# Fitting a helical minibinder around an exposed methionine

A methionine sits out on the surface of a helix in our target, a bacterial SRPBCC domain-containing protein. An 87-residue minibinder is modelled against that helix and the loops and strands beside it. All the structures and binding outcomes here come from computation, and none has been measured.

The target: MSAVDKMKVEILDRKIVFTRMFDAPRQLVWDAFTRKEHLLEWWGPHGFTNKDCNVDMRRGGKFTITMVGPDGGEYPCLFIFEEIVPIEKLVWMDKVIEGDFWGPGGPPPDSRITLLLEEIGGRTKMTTITEFETNDGRDKIVAMGATEGWAQSFERLDELLKK

The starting binder: SEAFERLIRFIKYLLKKVKNEKLKKLLKELIELVKKFDKGGEVDKEEIFDLMIEVYKEYKKDKDTKKNNSFLYFVLKMLYKAIKYSN

Backbone model:
Amino acid sequence: MSAVDKMKVEILDRKIVFTRMFDAPRQLVWDAFTRKEHLLEWWGPHGFTNKDCNVDMRRGGKFTITMVGPDGGEYPCLFIFEEIVPIEKLVWMDKVIEGDFWGPGGPPPDSRITLLLEEIGGRTKMTTITEFETNDGRDKIVAMGATEGWAQSFERLDELLKK
Amino acid sequence: SEAFERLIRFIKYLLKKVKNEKLKKLLKELIELVKKFDKGGEVDKEEIFDLMIEVYKEYKKDKDTKKNNSFLYFVLKMLYKAIKYSN
């Protein structure tokens, strides 16, 4: 049974739903998403490294991390937790990077992401739900490689979980 | 802006690594449209988005660059957001 058979992408009204199995207990997957030592290792696209991670694990708390690209570019990320159900569910808003990064036009609107974890026979079924303002915006992001990008990022997570 | 300057540098970084002549041409065109947009020039946002989609399609075909799809997607996503929500 190949790892590819464990992956599923669904396009729904103003949403993308990604489902993937991991050969790890749910607690380990939860730790990988919630502890800075793990996020520093696996977060972001292949070829990026991470620094300056902080995770305030509470409703309204901030998750911050700075991704460093292969060209040396720094990309600070900011997320605000909306809902936390330990080992089962995280909901966060992908917030604006603070400061002058976005210029005078201001920050883009927030995106809501829901993570669901279900333990099945010692393995973890992970479901992510990304919400978009419009179906057109979702379609453009998919056409620019969103599903391939998520698949690669989750390969980094899988590599972490096998250690 | 700093965002557009950084993202253009990323595209230039990719341009140096790409062997595919069609992709090089698309990336150069993307750089010029983004520069014009950043300077306040009259550029149709949908034209930029269509070009970004074409860049991804051509990049995906190139097996030598396939391992960097996640990297390109990140750059395109950031560009999309920066352009979509600009004046």
């Amino acid at each position: 049974m190949s790892a590819v058979d464990k992956m599923k992408v669904e396009i729904l009204d103003r949403k993308i739903v990604f489902t993937r199995m991991f050969d790890a207990p749910r607690q380990l997957v939860w730790d990988a998403f919630t502890r800075k030592e793990h996020l520093l290792e696996w977060w972001g696209p292949h070829g990026f490294t991470n620094k300056d991670c902080n995770v305030d694990m509470r409703r309204g708390g901030k998750f911050t991390i700075t991704m460093v690209g292969p060209d040396g570019g720094e990309y600070p990320c900011l997320f605000i937790f909306e809902e936390i159900v330990p080992i089962e569910k995280l909901v966060w808003m992908d917030k604006v990077i603070e400061g002058d990064f976005w210029g005078p036009g201001g920050p883009p609107p927030d995106s809501r992401i829901t993570l669901l974890l279900e333990e099945i026979g010692g393995r973890t079924k992970m479901t992510t739900i990304t919400e978009f303002e419009t179906n057109d915006g979702r379609d453009k992001i998919v056409a620019m490689g969103a599903t391939e990008g998520w698949a690669q990022s989750f390969e980094r997570l899988d590599e972490l979980l096998k250690k | 802006s700093e965002a557009f300057e950084r993202l253009i540098r990323f595209i230039k970084y990719l341009l140096k690594k790409v062997k595919n002549e069609k992709l090089k041409k698309l990336l150069k065109e993307l750089i010029e449209l983004v520069k014009k947009f950043d300077k306040g020039g009259e550029v149709d946002k949908e034209e930029i988005f269509d070009l970004m989609i074409e860049v991804y399609k051509e990049y995906k075909k190139d097996k030598d660059t396939k391992k960097n799809n996640s990297f390109l997607y990140f750059v395109l996503k950031m560009l999309y957001k920066a352009i979509k929500y600009s004046n």

Our methionine is M144. A letter with a number always means a target residue, while binder residues go by position. The binder's third and fourth helices surround M144, and its first lies near D71, Y75 and F101. Each variant applies several swaps to the incumbent, the best design so far, and is compared with it.

## Y to F at position 56, N to R at 69, A to L at 82

This variant is predicted to strengthen binding and becomes the incumbent. On the third helix, phenylalanine 56 covers M144, G145 and E148 as tyrosine did, minus the hydrogen bond to E148. On the fourth, arginine 69 makes a backbone hydrogen bond to Q152, and leucine 82 offers W102 more hydrophobic surface than alanine. We cannot separate their contributions.

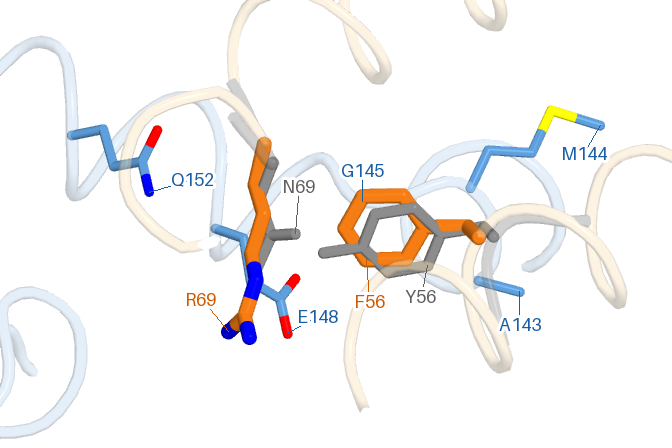
Positions 56 (Y to F) and 69 (N to R) near M144, E148 and Q152, with old side chains gray, new ones orange and target residues blue. In every panel, a dashed line is a polar contact in that particular model; the description keeps to bonds found in a majority of the models.

## F to Y at position 56, K to D at 67, Y to F at 73

Predicted affinity stays about level, so the incumbent remains. Either ring at 56 covers the same residues. Phenylalanine 73, on the fourth helix, keeps I141, G145 and A146 and trades G149 for W150, while position 67 stays peripheral. Neither ring appears to depend on its hydroxyl.

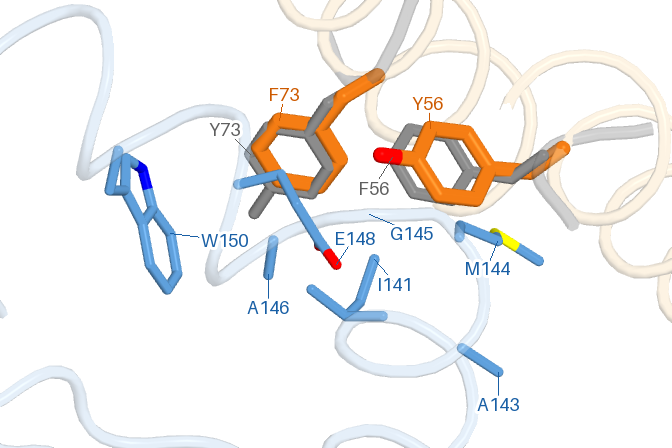
Positions 73 (Y to F) and 56 (F to Y) beside M144, G145 and W150.

## I to K at position 53, K to Q at 60, F to L at 74

Computed binding drops sharply, and the variant cannot be placed reliably on the target. We can only reason from the incumbent, where isoleucine 53 rests on A143 and M144, lysine 60 pairs with E148, and phenylalanine 74 nestles among P45, F48, M67 and Y75. A charge on a nonpolar patch, a lost ion pair and a missing ring are all plausible costs.

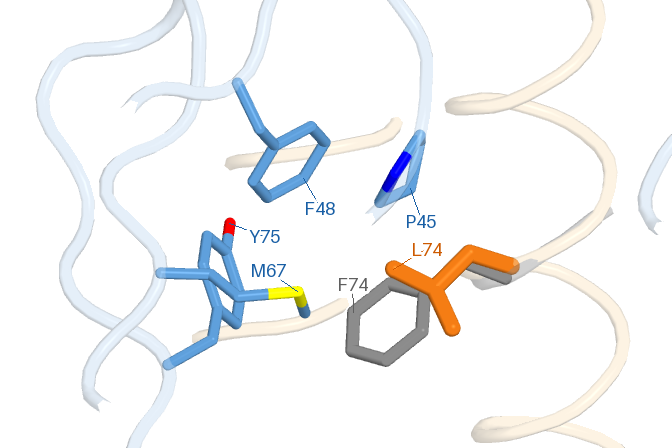
F to L at position 74, laid onto the incumbent's pose among P45, F48, M67 and Y75.

## R to L at position 6, F to M at 10, F to L at 49, L to I at 76

Together these are predicted to be strongly deleterious. On the first helix, leucine 6 cannot make arginine's hydrogen bond to the E74 backbone, though methionine 10 settles against Y75. Positions 49 and 76 still meet M144, but with different shapes. The contacts change too little to explain so large a fall.

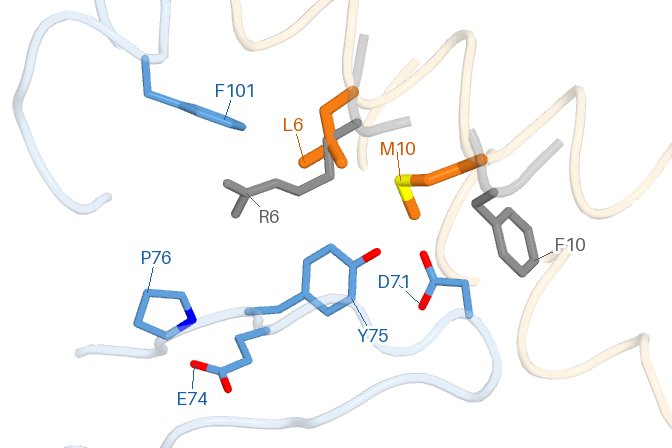
Positions 6 (R to L) and 10 (F to M) near D71, E74 and Y75.

## R to K at position 6, L to Q at 7, S to G at 70

Predicted affinity rises, and we have a new incumbent. Lysine 6 preserves the bond to the E74 backbone, and glutamine 7 only grazes Y75. Glycine 70 gives up serine's contacts with P45, H46 and G149 but keeps a backbone bond to Q152. Perhaps the fourth helix seats more easily without that side chain; the contacts alone do not explain the gain.

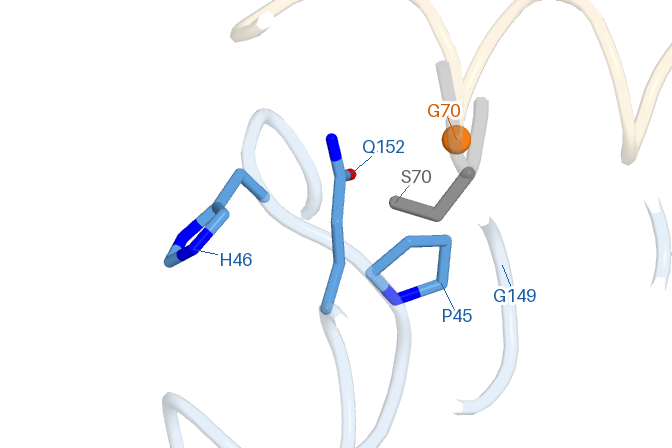
S to G at position 70, beside P45, H46, G149 and Q152.

## F to L at position 10, Y to F at 73, K to R at 81

These swaps are predicted to be neutral and are not kept. Leucine 10 sits against D71 and Y75, and phenylalanine 73 keeps tyrosine's partners. Arginine 81 leaves W102 for P108 and a salt bridge with D94. Notice that a new ion pair need not improve the whole, possibly because surface charges are already well hydrated.

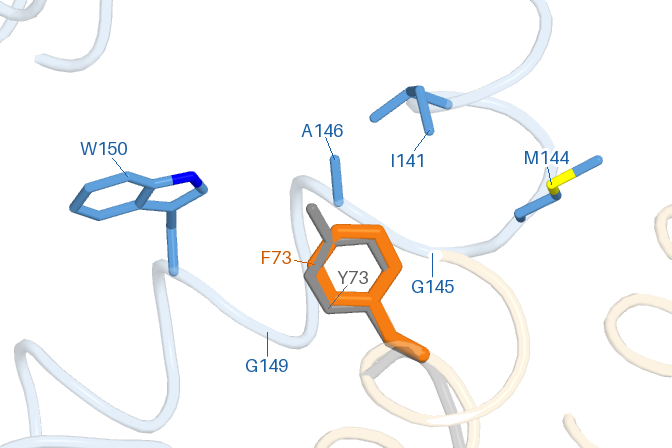
Y to F at position 73, among I141, G145, A146 and G149.

## Y to F at position 73, L to S at 76, K to R at 81

Computed binding hardly moves, and the incumbent stands. Phenylalanine 73 adds W150, while arginine 81 shifts from W102 to P108. Serine 76, much smaller than leucine, still touches M144, suggesting that this side of the methionine needs little bulk.

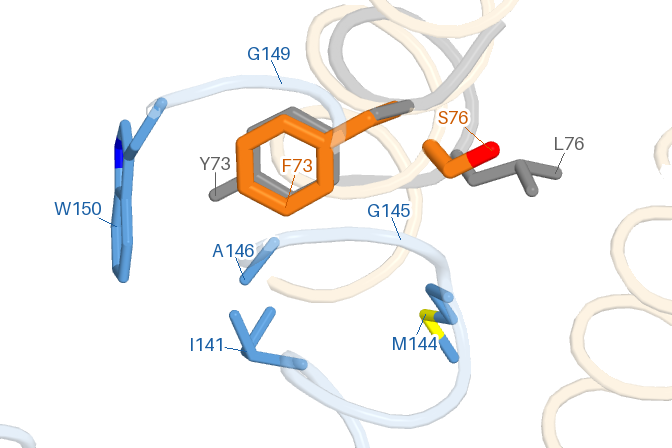
Positions 73 (Y to F) and 76 (L to S) near I141, M144 and W150.

## A to K at position 3, F to L at 49, Y to M at 73, L to D at 82

This combination is predicted to weaken binding greatly. Methionine 73 loses I141 and A146 and leans toward E148, while leucine 49 keeps its neighbors. Lysine 3 and aspartate 82 merely brush F101, and position 82 loses W102. Charged groups are probably poor replacements for nonpolar ones against this aromatic loop.

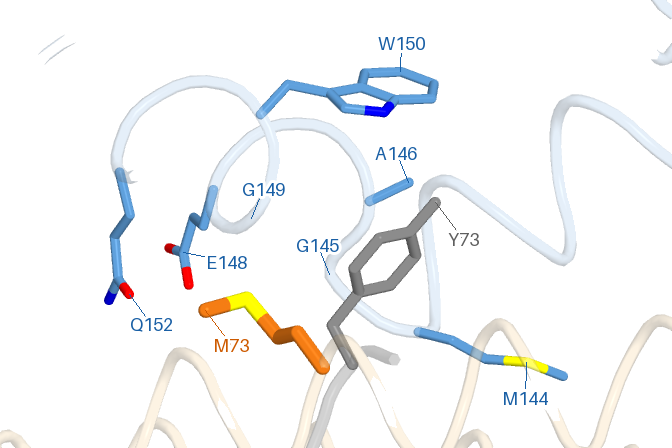
Y to M at position 73, near G145, A146, E148 and G149.

## F to Q at position 56, K to H at 60, Y to W at 80

Here predicted affinity falls steeply. Glutamine 56 retreats to A143 and M144, abandoning G145 and E148, although histidine 60 now lies against E148. Tryptophan 80, on the fourth helix, exchanges K140 for D110 and G137. The binder's backbone bonds to Q152 also vanish, which suggests a shift in how it sits.

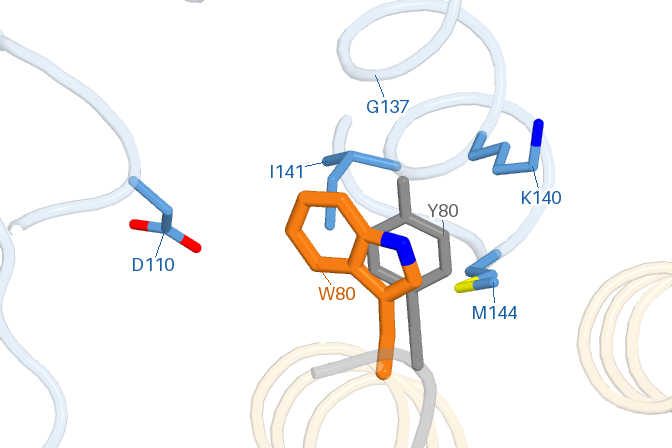
Y to W at position 80, near D110, G137, K140, I141 and M144.

## F to Y at position 4, I to V at 53, F to L at 56

Computed binding goes far down. Position 4 has no lasting contact with the target either way. Valine 53 keeps A143 but no longer reaches M144, and leucine 56 holds only M144. The backbone bonds to Q152 are lost too. Hydrophobicity alone seems insufficient here: reach and shape probably matter.

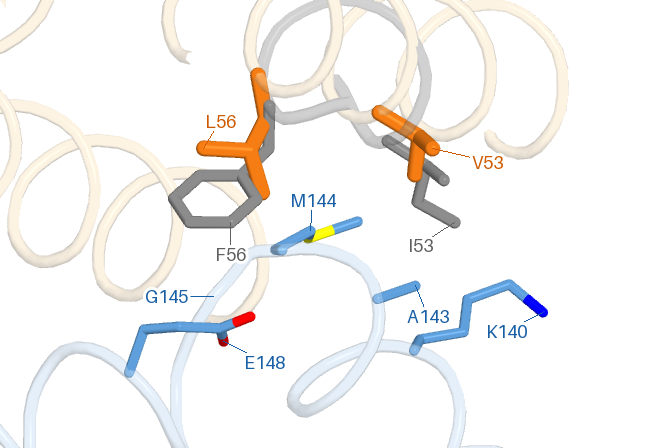
Positions 56 (F to L) and 53 (I to V) beside A143, M144, G145 and E148.

## Y to L at position 73, K to M at 77, Y to R at 85

The prediction is strongly deleterious. Leucine 73 loses I141 and A146, just as methionine did. Methionine 77 adds A146, and arginine 85 hydrogen-bonds to the backbone of G105 and G106, but position 76 leaves M144 and backbone bonds to Q152 go. Gains at the rim apparently cannot repay losses along the target helix.

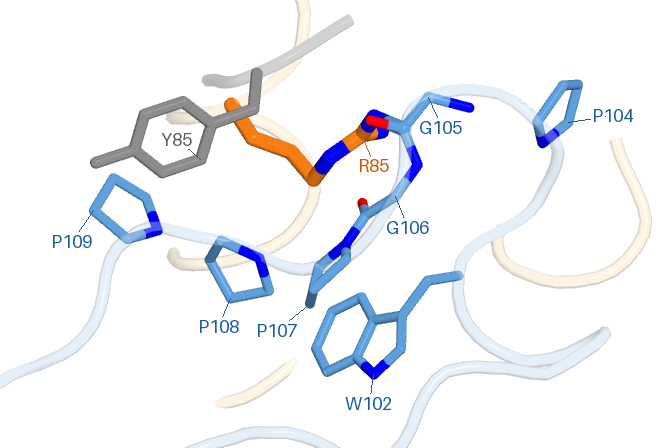
Y to R at position 85, beside the target loop from W102 to P109.

## F to L at position 10, K to E at 67, F to T at 71, Y to F at 73

Computed binding goes up, making this variant the incumbent. Leucine 10 meets P70 and D71, and phenylalanine 73 adds W150. Glutamate 67 rests against H46 and makes a backbone bond to Q152, while the smaller threonine 71 retains F48 and P70. Binder positions 9 and 60 gain salt bridges to D71 and E148. The swaps at 10 and 73 appeared earlier in neutral variants, which points toward 67 and 71 without isolating either.

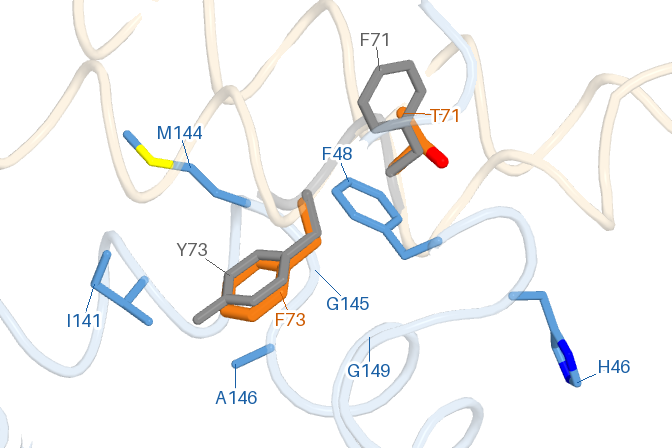
Positions 73 (Y to F) and 71 (F to T) near F48, I141, G145 and A146.

## F to D at position 49, I to L at 53, E to S at 67, F to N at 73

Predicted affinity falls, so we keep the incumbent. Aspartate 49 pairs with K140, leucine 53 retains A143 and M144, and serine 67 loses the bond to Q152. Asparagine 73 hydrogen-bonds to the G145 backbone but gives up I141, A146 and W150. The new polar bonds seem not to make up for two rings.

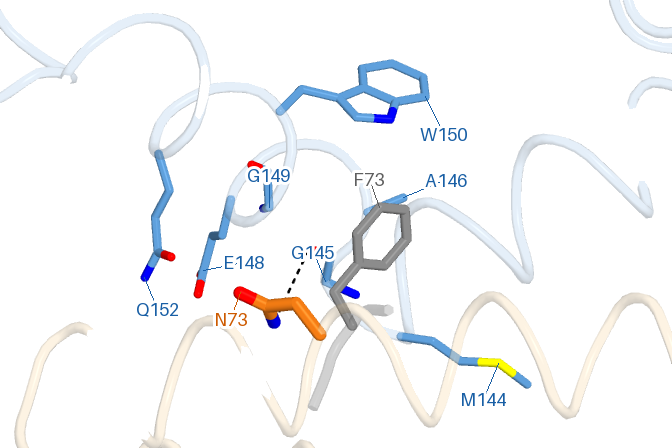
F to N at position 73, near G145, A146, G149 and W150.

## L to V at position 10, E to P at 46, L to F at 76

These swaps are predicted to weaken binding. Valine 10 loses P70 and only skims D71 and Y75. Proline 46, on the third helix, removes a likely repulsion with D136, but also the salt bridge to K140. Phenylalanine 76 finds no partner beyond M144, so its extra bulk appears to buy little.

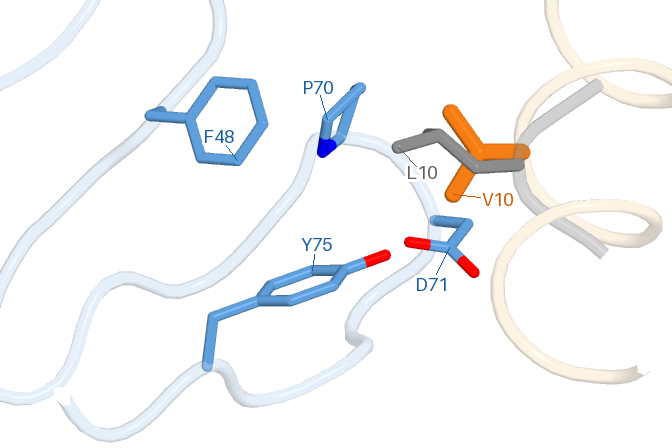
L to V at position 10, near F48, P70, D71 and Y75.

## F to Y at position 49, F to I at 56, L to R at 76

Computed binding goes down heavily. Tyrosine 49 keeps K140 but loses M144, and isoleucine 56 lets go of G145 and E148. Arginine 76 hydrogen-bonds to the M144 backbone and reaches A146, yet brings a charge to a largely nonpolar patch. Poorer cover around the methionine is a reasonable explanation.

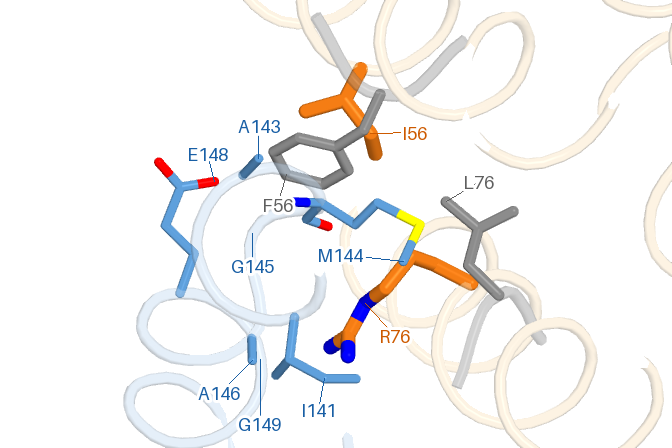
Positions 56 (F to I) and 76 (L to R) around M144, G145, A146 and E148.

## E to L at position 67, F to L at 74, M to L at 78, L to M at 82

This variant is predicted to be deleterious. Leucine 67 disengages from H46 and Q152. Leucine 74 keeps F48 and M67 but exchanges Y75 for P45. Leucine 78 picks up Y75 and I97, and methionine 82 keeps F101 and W102. The lost anchor at 67 or the lost ring at 74 may be responsible.

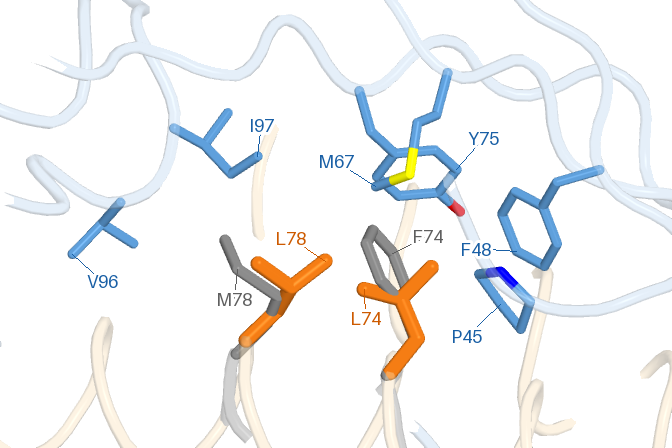
Positions 74 (F to L) and 78 (M to L) near F48, M67, Y75 and I97.

## What this target asks of a binder

The best design is the variant that introduced glutamate 67 and threonine 71, carrying forward both earlier accepted sets of swaps. Its modelled interface is confident, and it is predicted to bind far more strongly than the start.

Its sequence: SEAFEKQIRLIKYLLKKVKNEKLKKLLKELIELVKKFDKGGEVDKEEIFDLMIEVFKEYKKDKDTKENRGTLFFVLKMLYKLIKYSN

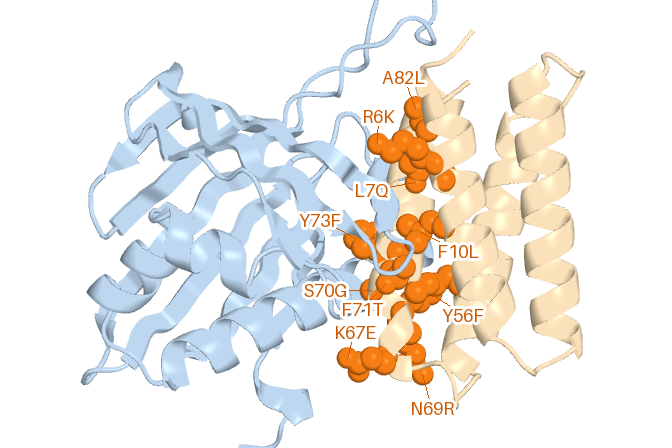
The final complex, with the target pale blue, the binder pale orange and side chains that differ from the start as orange spheres.

Because swaps always come in groups, we are reading patterns. The predictions favor a largely nonpolar collar around M144, built from phenylalanines 49 and 56, methionine 52, isoleucine 53, leucine 76 and tyrosine 80, although 76 tolerates serine. Above all, they favor phenylalanine or tyrosine at 56 and 73, probably because flat rings fit the shallow surface at G145 and G149. Every variant lacking either ring has lower predicted affinity.

Beside that helix, the favored design sets phenylalanine 74 against F48, M67 and Y75, and leucine 82 against F101 and W102. Small residues fit at 70 and 71. Polar contacts line the rim: a basic side chain at 6 for the E74 backbone, glutamates at 46 for K140 and at 67 near H46, and lysine 60 for E148.

The predictions argue against shortening 53, putting charges against the nonpolar patches, and giving up a central ring to gain a hydrogen bond or salt bridge.